# Minibinder substitutions against a Leptonema illini DUF2489 protein

The target was a DUF2489 domain-containing protein from Leptonema illini, possibly a single domain of it. The binder had 72 residues.

Target sequence: MPLKSDLPPHEAQALARKRLVQTCHDMLDGRLTFLEGTIKICSLRFDLGIQERDPDIIVFVGIDSLTDYLPPGHTHHLWDSNALKRLQPEFEREEAWAREYGTPACENLIRRFSQETGESAGNSIS

Starting binder sequence: SDPAAPFLDRFMKDDTPDEYETVAEFIEEFVAGGGDIEFLDRRLEELTKSVPPRTAEKLRKAAFLLRLFYGQ

In silico complex, binder last:
Amino acid sequence: MPLKSDLPPHEAQALARKRLVQTCHDMLDGRLTFLEGTIKICSLRFDLGIQERDPDIIVFVGIDSLTDYLPPGHTHHLWDSNALKRLQPEFEREEAWAREYGTPACENLIRRFSQETGESAGNSIS
Amino acid sequence: SDPAAPFLDRFMKDDTPDEYETVAEFIEEFVAGGGDIEFLDRRLEELTKSVPPRTAEKLRKAAFLLRLFYGQ
Repeated sequence: MPLKSDLPPHEAQALARKRLVQTCHDMLDGRLTFLEGTIKICSLRFDLGIQERDPDIIVFVGIDSLTDYLPPGHTHHLWDSNALKRLQPEFEREEAWAREYGTPACENLIRRFSQETGESAGNSIS
Repeated sequence: SDPAAPFLDRFMKDDTPDEYETVAEFIEEFVAGGGDIEFLDRRLEELTKSVPPRTAEKLRKAAFLLRLFYGQ
């Protein structure tokens, strides 16, 4: 896949929307935590071609705002292991809450960006 | 129905009694005032000058959430 920065704007938007749907599936299916999925959704939001205060996206902006005191996973190798261990109860607590509150928004985003025809057959681009 | 309530309730769970009171009053003033964003900014500036740094940070996050869910 070409980098999104090398695409015309409408193709970059379509790529971002496809990545959003995949991210939401990964979160719901347990392949990605909601904490990490939230970071990905927030990073994608500027490329989706939707309003800034989209009602499903702002759920993840809110989750990120409340959980940004926790180190994101890609930085864990930079942290003292005892510090991460002390944060594990917080990671577990916030993950459970983020999954509970974010699940409806994930389902809505999948529905909105996987085509309105309900994925009838042979036309899914997920 | 208040879409910010679950976030605000979760956010305030670990507050000390003083932090809780300060943040809750700030949120209540904003909601009672009809969600005035200019009031939010002005009040935030006033309060953060007179509270401990941790409380100021909690007020900034509360203001961010209020703007996020009630903003333009």

The site was mostly helical. Target I58, V59, V61, G62, I63, L66, W97 and Y101 formed a nonpolar surface, accompanied by polar S65 and charged R53, D68, R93 and E94. The binder met it with helix 1, helix 4 and adjoining loops.

All structures and binding outcomes here were computed, and none was measured in an assay. Each variant was built on and compared with the template, the best design up to that point. Substituted positions always belong to the binder.

## 1. Position 14

Substituting D to W at position 14 was expected to reduce affinity. This loop aspartate had formed a salt bridge with target R93, which tryptophan cannot do. The variant could not be placed reliably on the target, so lost charge and added bulk were both possible causes.

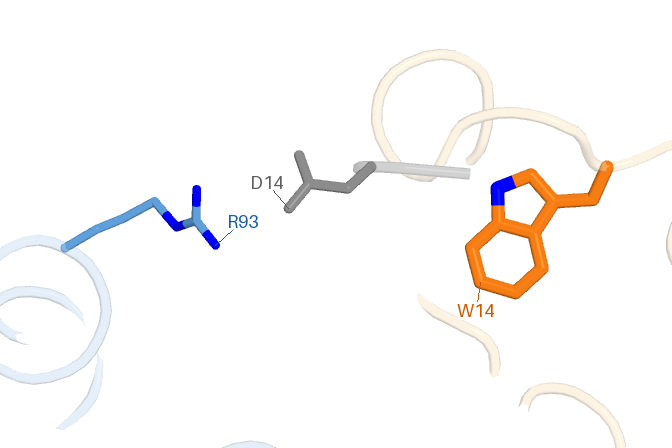
D to W at position 14 near target R93, overlaid on the template's pose, with the old side chain gray, the new one orange and target residues blue. Here and below, any dashes link polar atoms that lie close in one sampled model; the description keeps to bonds found in a majority of the models.

## 2. Position 7

With F to L at position 7, predicted affinity decreased. From helix 1, F7 had rested against target V59, G62, I63, L66 and W97. No dependable binding mode emerged for leucine, suggesting that this broad patch needed the flat ring as well as nonpolar character.

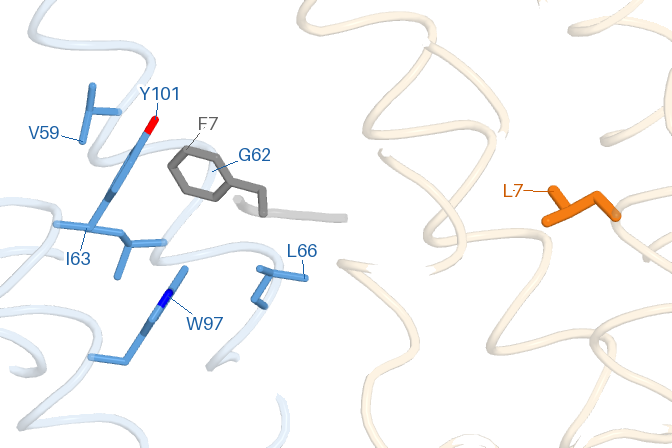
F to L at position 7, overlaid on the template's pose, with target G62, I63, L66 and W97.

## 3. Positions 7, 10 and 64

The variant combining F to R at position 7, R to E at position 10 and F to Y at position 64 ranked lower. Its placement was uncertain. Plausibly, arginine suited the nonpolar patch poorly, while glutamate repelled target E94, formerly the salt-bridge partner of binder R10. Tyrosine also added a hydroxyl to the ring that had met target V61 and S65.

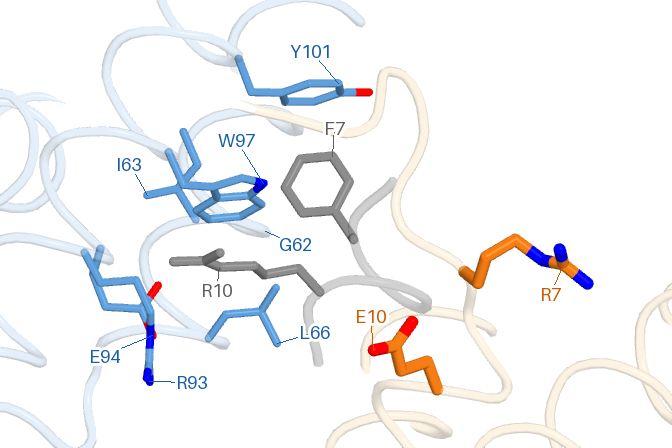
F to R at position 7 and R to E at position 10, overlaid on the template's pose, with target L66, R93, E94 and W97.

## 4. Positions 10, 13 and 45

Predicted affinity increased greatly with R to H at position 10, K to R at position 13 and E to A at position 45. This variant became the template.

Binder R10 had paired with target E94 but crowded the similarly charged R93. H10 hydrogen-bonded to E94 and kept the packing on target W97. Binder R13, replacing a lysine without stable contacts, took over the E94 salt bridge and lay against R93 despite their shared charge. Position 45, in helix 3, made no lasting contact either way. The rearrangement on helix 1 probably helped, but no substitution was isolated.

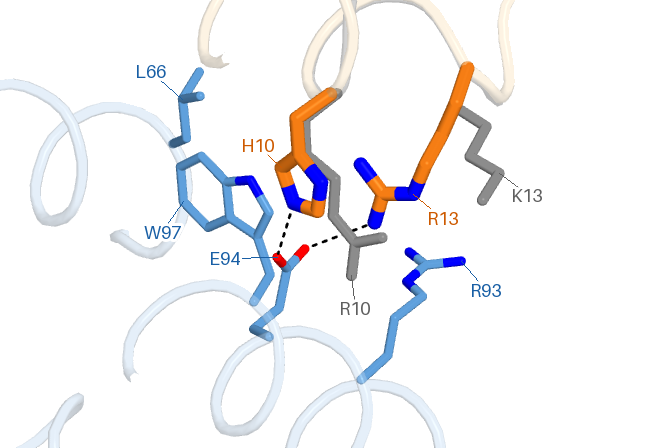
R to H at position 10 and K to R at position 13, with target R93, E94 and W97.

## 5. Position 72

Changing Q to D at position 72 left predicted affinity about the same, and the template was kept. Both terminal residues only grazed target R53, apparently too loosely for the negative charge to help.

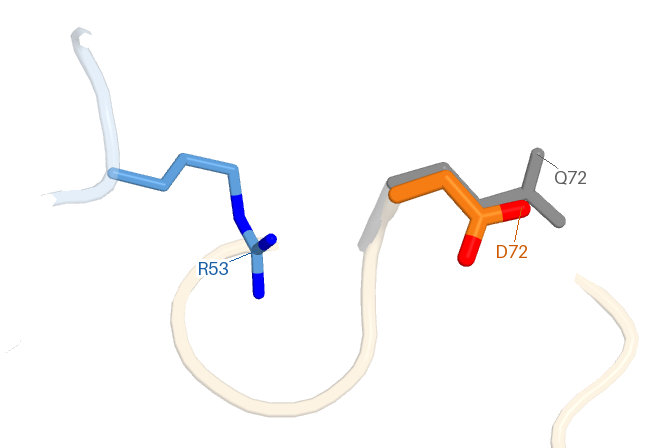
Q to D at position 72, with target R53.

## 6. Position 69

The F to L substitution at position 69 ranked lower. The ring on helix 4 had packed against target I58, whereas leucine hardly reached it. Binder F7 gained contact with target Y101, but this seemed not to compensate.

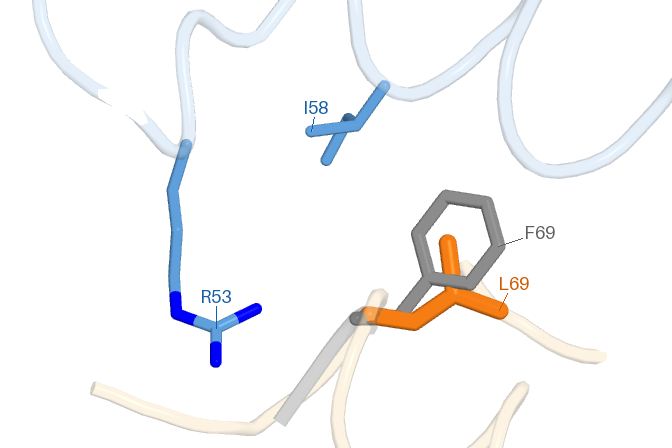
F to L at position 69, with target R53 and I58.

## 7. Position 72

With Q to N at position 72, the variant ranked about level with the template and was not adopted. The shorter amide, like glutamine, made only marginal contact with target R53.

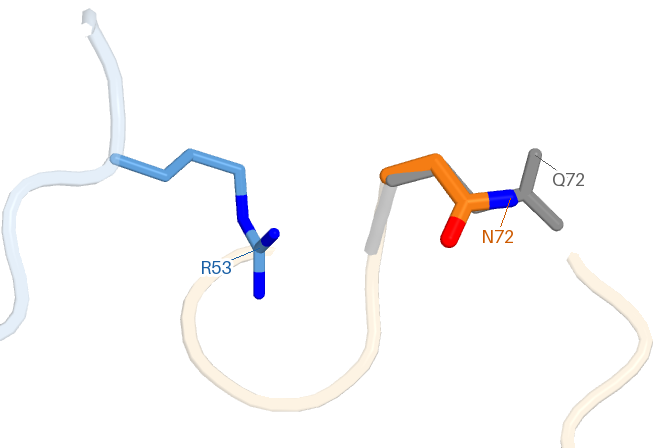
Q to N at position 72, with target R53.

## 8. Positions 64, 65 and 69

Together, F to M at position 64, L to I at position 65 and F to V at position 69 were expected to reduce affinity sharply. Binder M64 kept target S65 but lost V61, and binder V69 no longer packed on target I58. Isoleucine still met target L66. Removing both rings probably left helix 4 covering too little nonpolar surface.

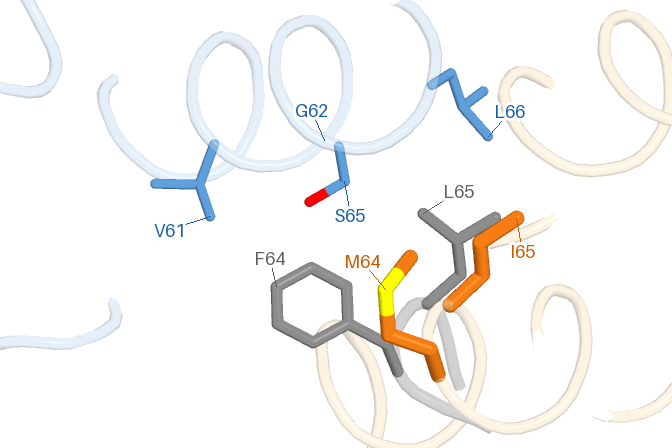
F to M at position 64 and L to I at position 65, with target V61, S65 and L66.

## 9. Positions 7, 11 and 65

Predicted affinity decreased with F to M at position 7, F to V at position 11 and L to T at position 65. Binder M7 retained target G62 and L66 and reached Y101, but lost V59, I63 and W97. Binder V11 still met target L66, while T65 no longer did. A new hydrogen bond from the backbone of binder P3 to Y101 apparently did not offset the thinner packing.

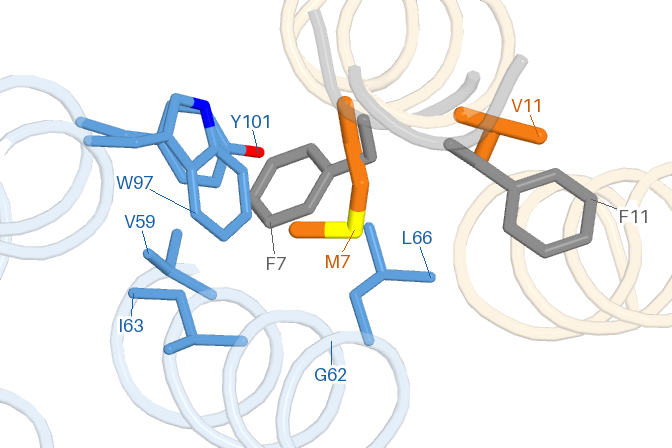
F to M at position 7 and F to V at position 11, with target V59, I63, L66, W97 and Y101.

## 10. Positions 10 and 64

Pairing H to L at position 10 with F to S at position 64 ranked far lower. The complex could not be modelled with confidence. Leucine cannot reproduce histidine's hydrogen bond to target E94, and serine offers little surface to target V61, so either change could have contributed.

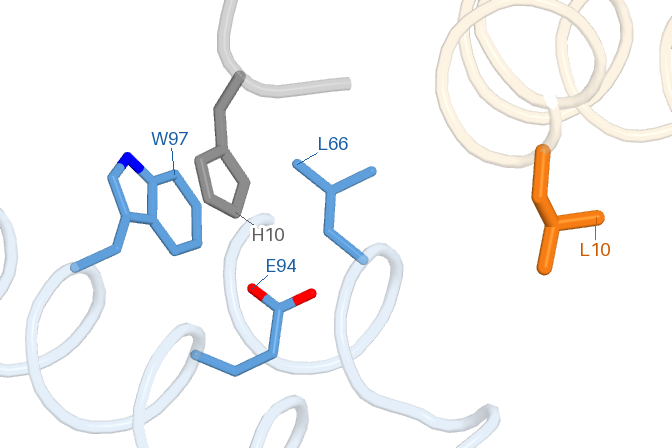
H to L at position 10, overlaid on the template's pose, with target L66, E94 and W97.

## 11. Position 11

Substituting F to L at position 11 was expected to enhance affinity greatly, and the variant became the template. Both side chains packed from helix 1 onto target L66, so the contacts did not explain the gain. Leucine may simply have fitted the space more comfortably than the rigid ring.

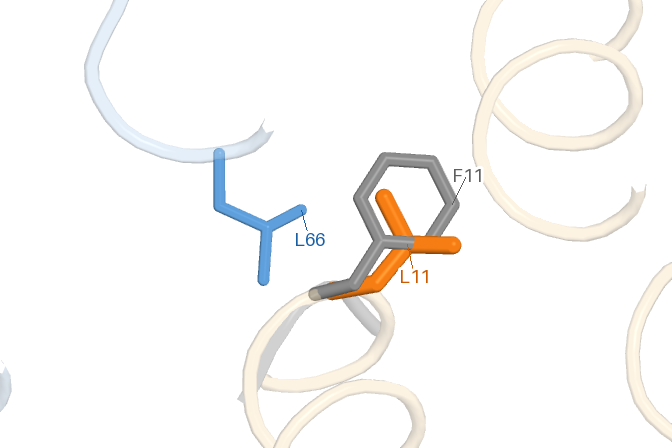
F to L at position 11, with target L66.

## 12. Positions 15 and 70

With D to A at position 15 and Y to Q at position 70, predicted affinity increased, and both were carried into the template. Position 15, in a loop, had no stable target contact before or after.

Binder Y70 had only brushed target R53, whereas Q70 hydrogen-bonded to it through its own backbone, and the backbone bonds from binder L68, F69 and G71 disappeared. Binder Q72 now bonded to the R53 backbone and packed on target I58. This resettled tail may have helped, although the two substitutions were not separated.

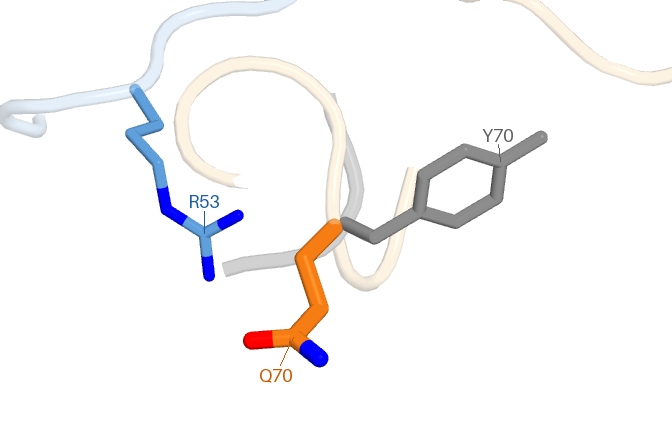
Y to Q at position 70, with target R53.

## 13. Positions 13 and 67

The combination of R to Y at position 13 and R to I at position 67 left predicted affinity roughly unchanged, so the template stayed. In this template, binder R13 merely sat near the like-charged target R93. Tyrosine hydrogen-bonded to R93 and packed against it. Binder I67 gained a backbone bond to target R53, while Q70 lost its own. Gains and losses may have cancelled.

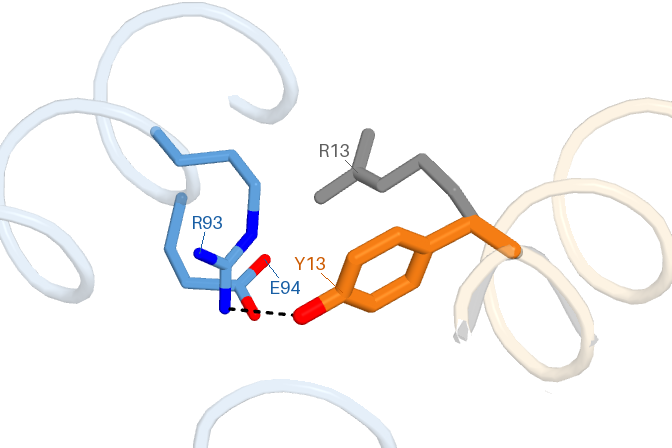
R to Y at position 13, with target R93 and E94.

## 14. Position 65

Changing L to Q at position 65 was expected to reduce affinity. Glutamine exchanged packing on target L66 for a hydrogen bond to the backbone of target I58. Binder F7 also lost target V59, I63 and W97, while the binder P3 backbone bonded to target Y101. A polar group here seemed to disturb the neighbouring nonpolar fit.

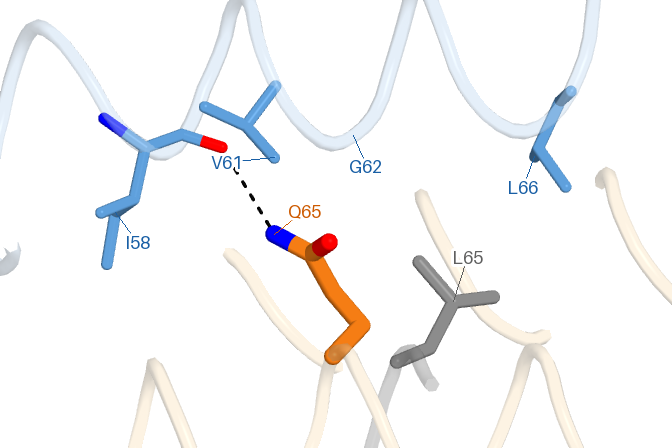
L to Q at position 65, with target I58, V61, G62 and L66.

## 15. Positions 11 and 71

The variant with L to A at position 11 and G to M at position 71 ranked lower. Alanine scarcely reached target L66, although binder K61 gained contact there. Methionine, like glycine, only skimmed target R53, and binder Q72 lost its bond to the R53 backbone. Either the gap beside L66 or the altered tail could have been responsible.

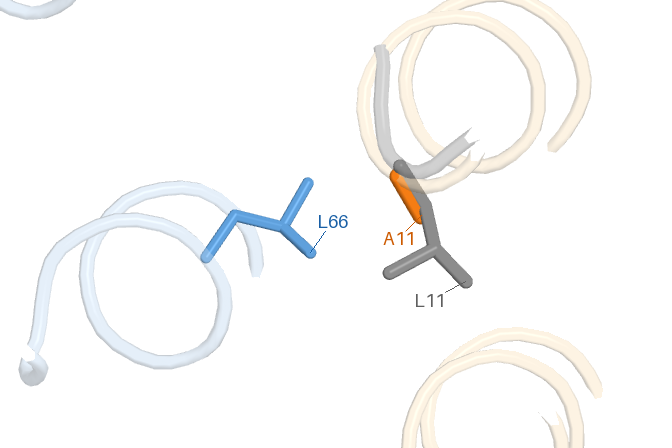
L to A at position 11, with target L66.

## 16. Positions 7, 61 and 70

Predicted affinity decreased steeply with F to M at position 7, K to W at position 61 and Q to D at position 70. This time binder M7 kept the ring's partners and added target Y101, and binder D70 preserved the backbone bond to target R53.

On helix 4, W61 still lay against target S65 but lacked lysine's salt bridge to target D68 and its hydrogen bond to the S65 backbone. Binder H10 and L11 also lost target L66, and F64 lost target V61. The lysine replacement was a plausible cause, though never tested alone.

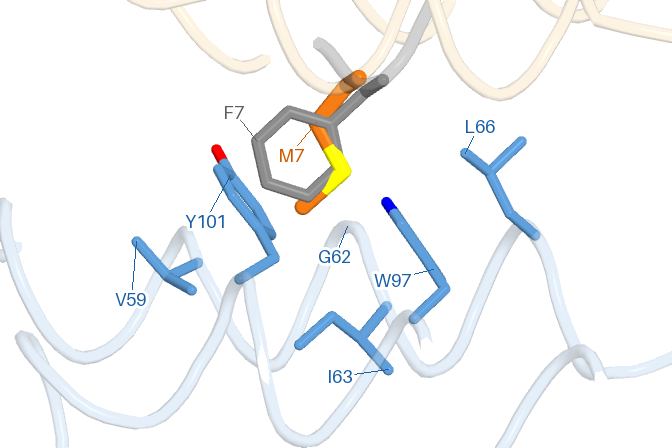
F to M at position 7, with target V59, I63, L66, W97 and Y101.

## 17. Position 68

With L to F at position 68, the variant ranked far lower. The ring met target I58 and V61 as leucine had, but binder L65 lost target L66 and binder Q70 lost its bond to target R53. The extra bulk may have shifted helix 4.

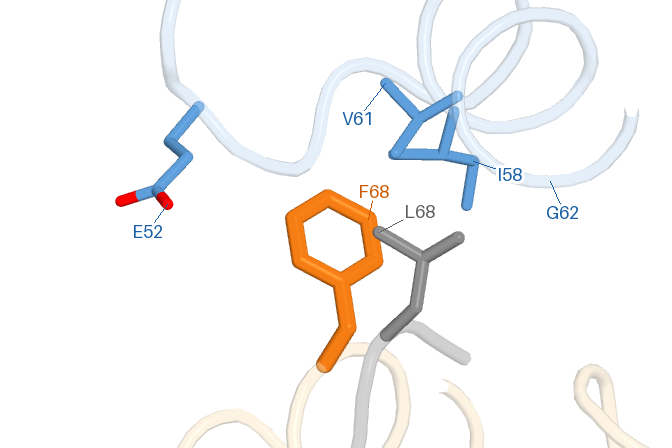
L to F at position 68, with target I58, V61 and G62.

## 18. Positions 7, 13 and 68

Combining F to V at position 7, R to A at position 13 and L to V at position 68 was expected to reduce affinity greatly. Binder V7 gained target Y101 but lost V59, I63 and W97, and binder A13 made no lasting contact. Binder V68 kept target I58 and V61 and bonded to R53 through its backbone, while binder Q70 and Q72 lost their hydrogen bonds and Q72 its packing. Smaller side chains probably loosened both parts of the interface.

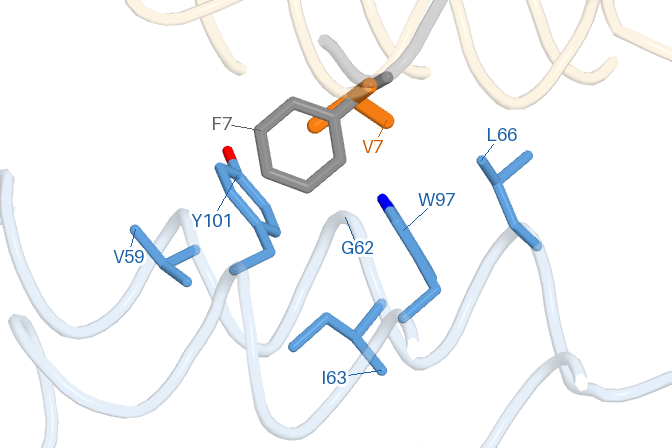
F to V at position 7, with target V59, I63, L66, W97 and Y101.

## Final design and target preferences

Variant 12 was the best design overall. It ranked far higher than the start, and its interface was predicted with confidence. Its new residues were H10, L11, R13, A15, A45 and Q70.

Final binder sequence: SDPAAPFLDHLMRDATPDEYETVAEFIEEFVAGGGDIEFLDRRLAELTKSVPPRTAEKLRKAAFLLRLFQGQ

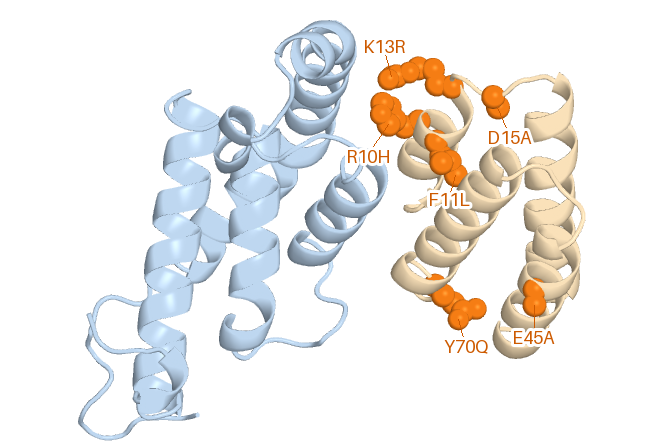
The whole final complex, with the target pale blue, the binder pale orange and side chains that differ from the start as orange spheres.

The predictions favored a closely fitted nonpolar centre. On binder helix 1, this meant an aromatic F7 spanning target V59, G62, I63, L66 and W97, and a medium-sized L11 against target L66. On helix 4, they favored L65 against target L66, L68 against target I58 and V61, and an aromatic F69 against target I58. Binder F64, over target V61 and S65, also appeared worth keeping, though it was only changed in combination.

Around this centre, the favored designs had short or charged polar partners: binder H10 for target E94, K61 for target D68, and a tail that hydrogen-bonded to target R53. The evidence for these came from combined substitutions. Binder position 13 appeared to accept either arginine or tyrosine.

The predictions argued against leucine in place of the rings at binder positions 7 and 69, phenylalanine at 11 or 68, a polar side chain at 65, and tryptophan in place of D14.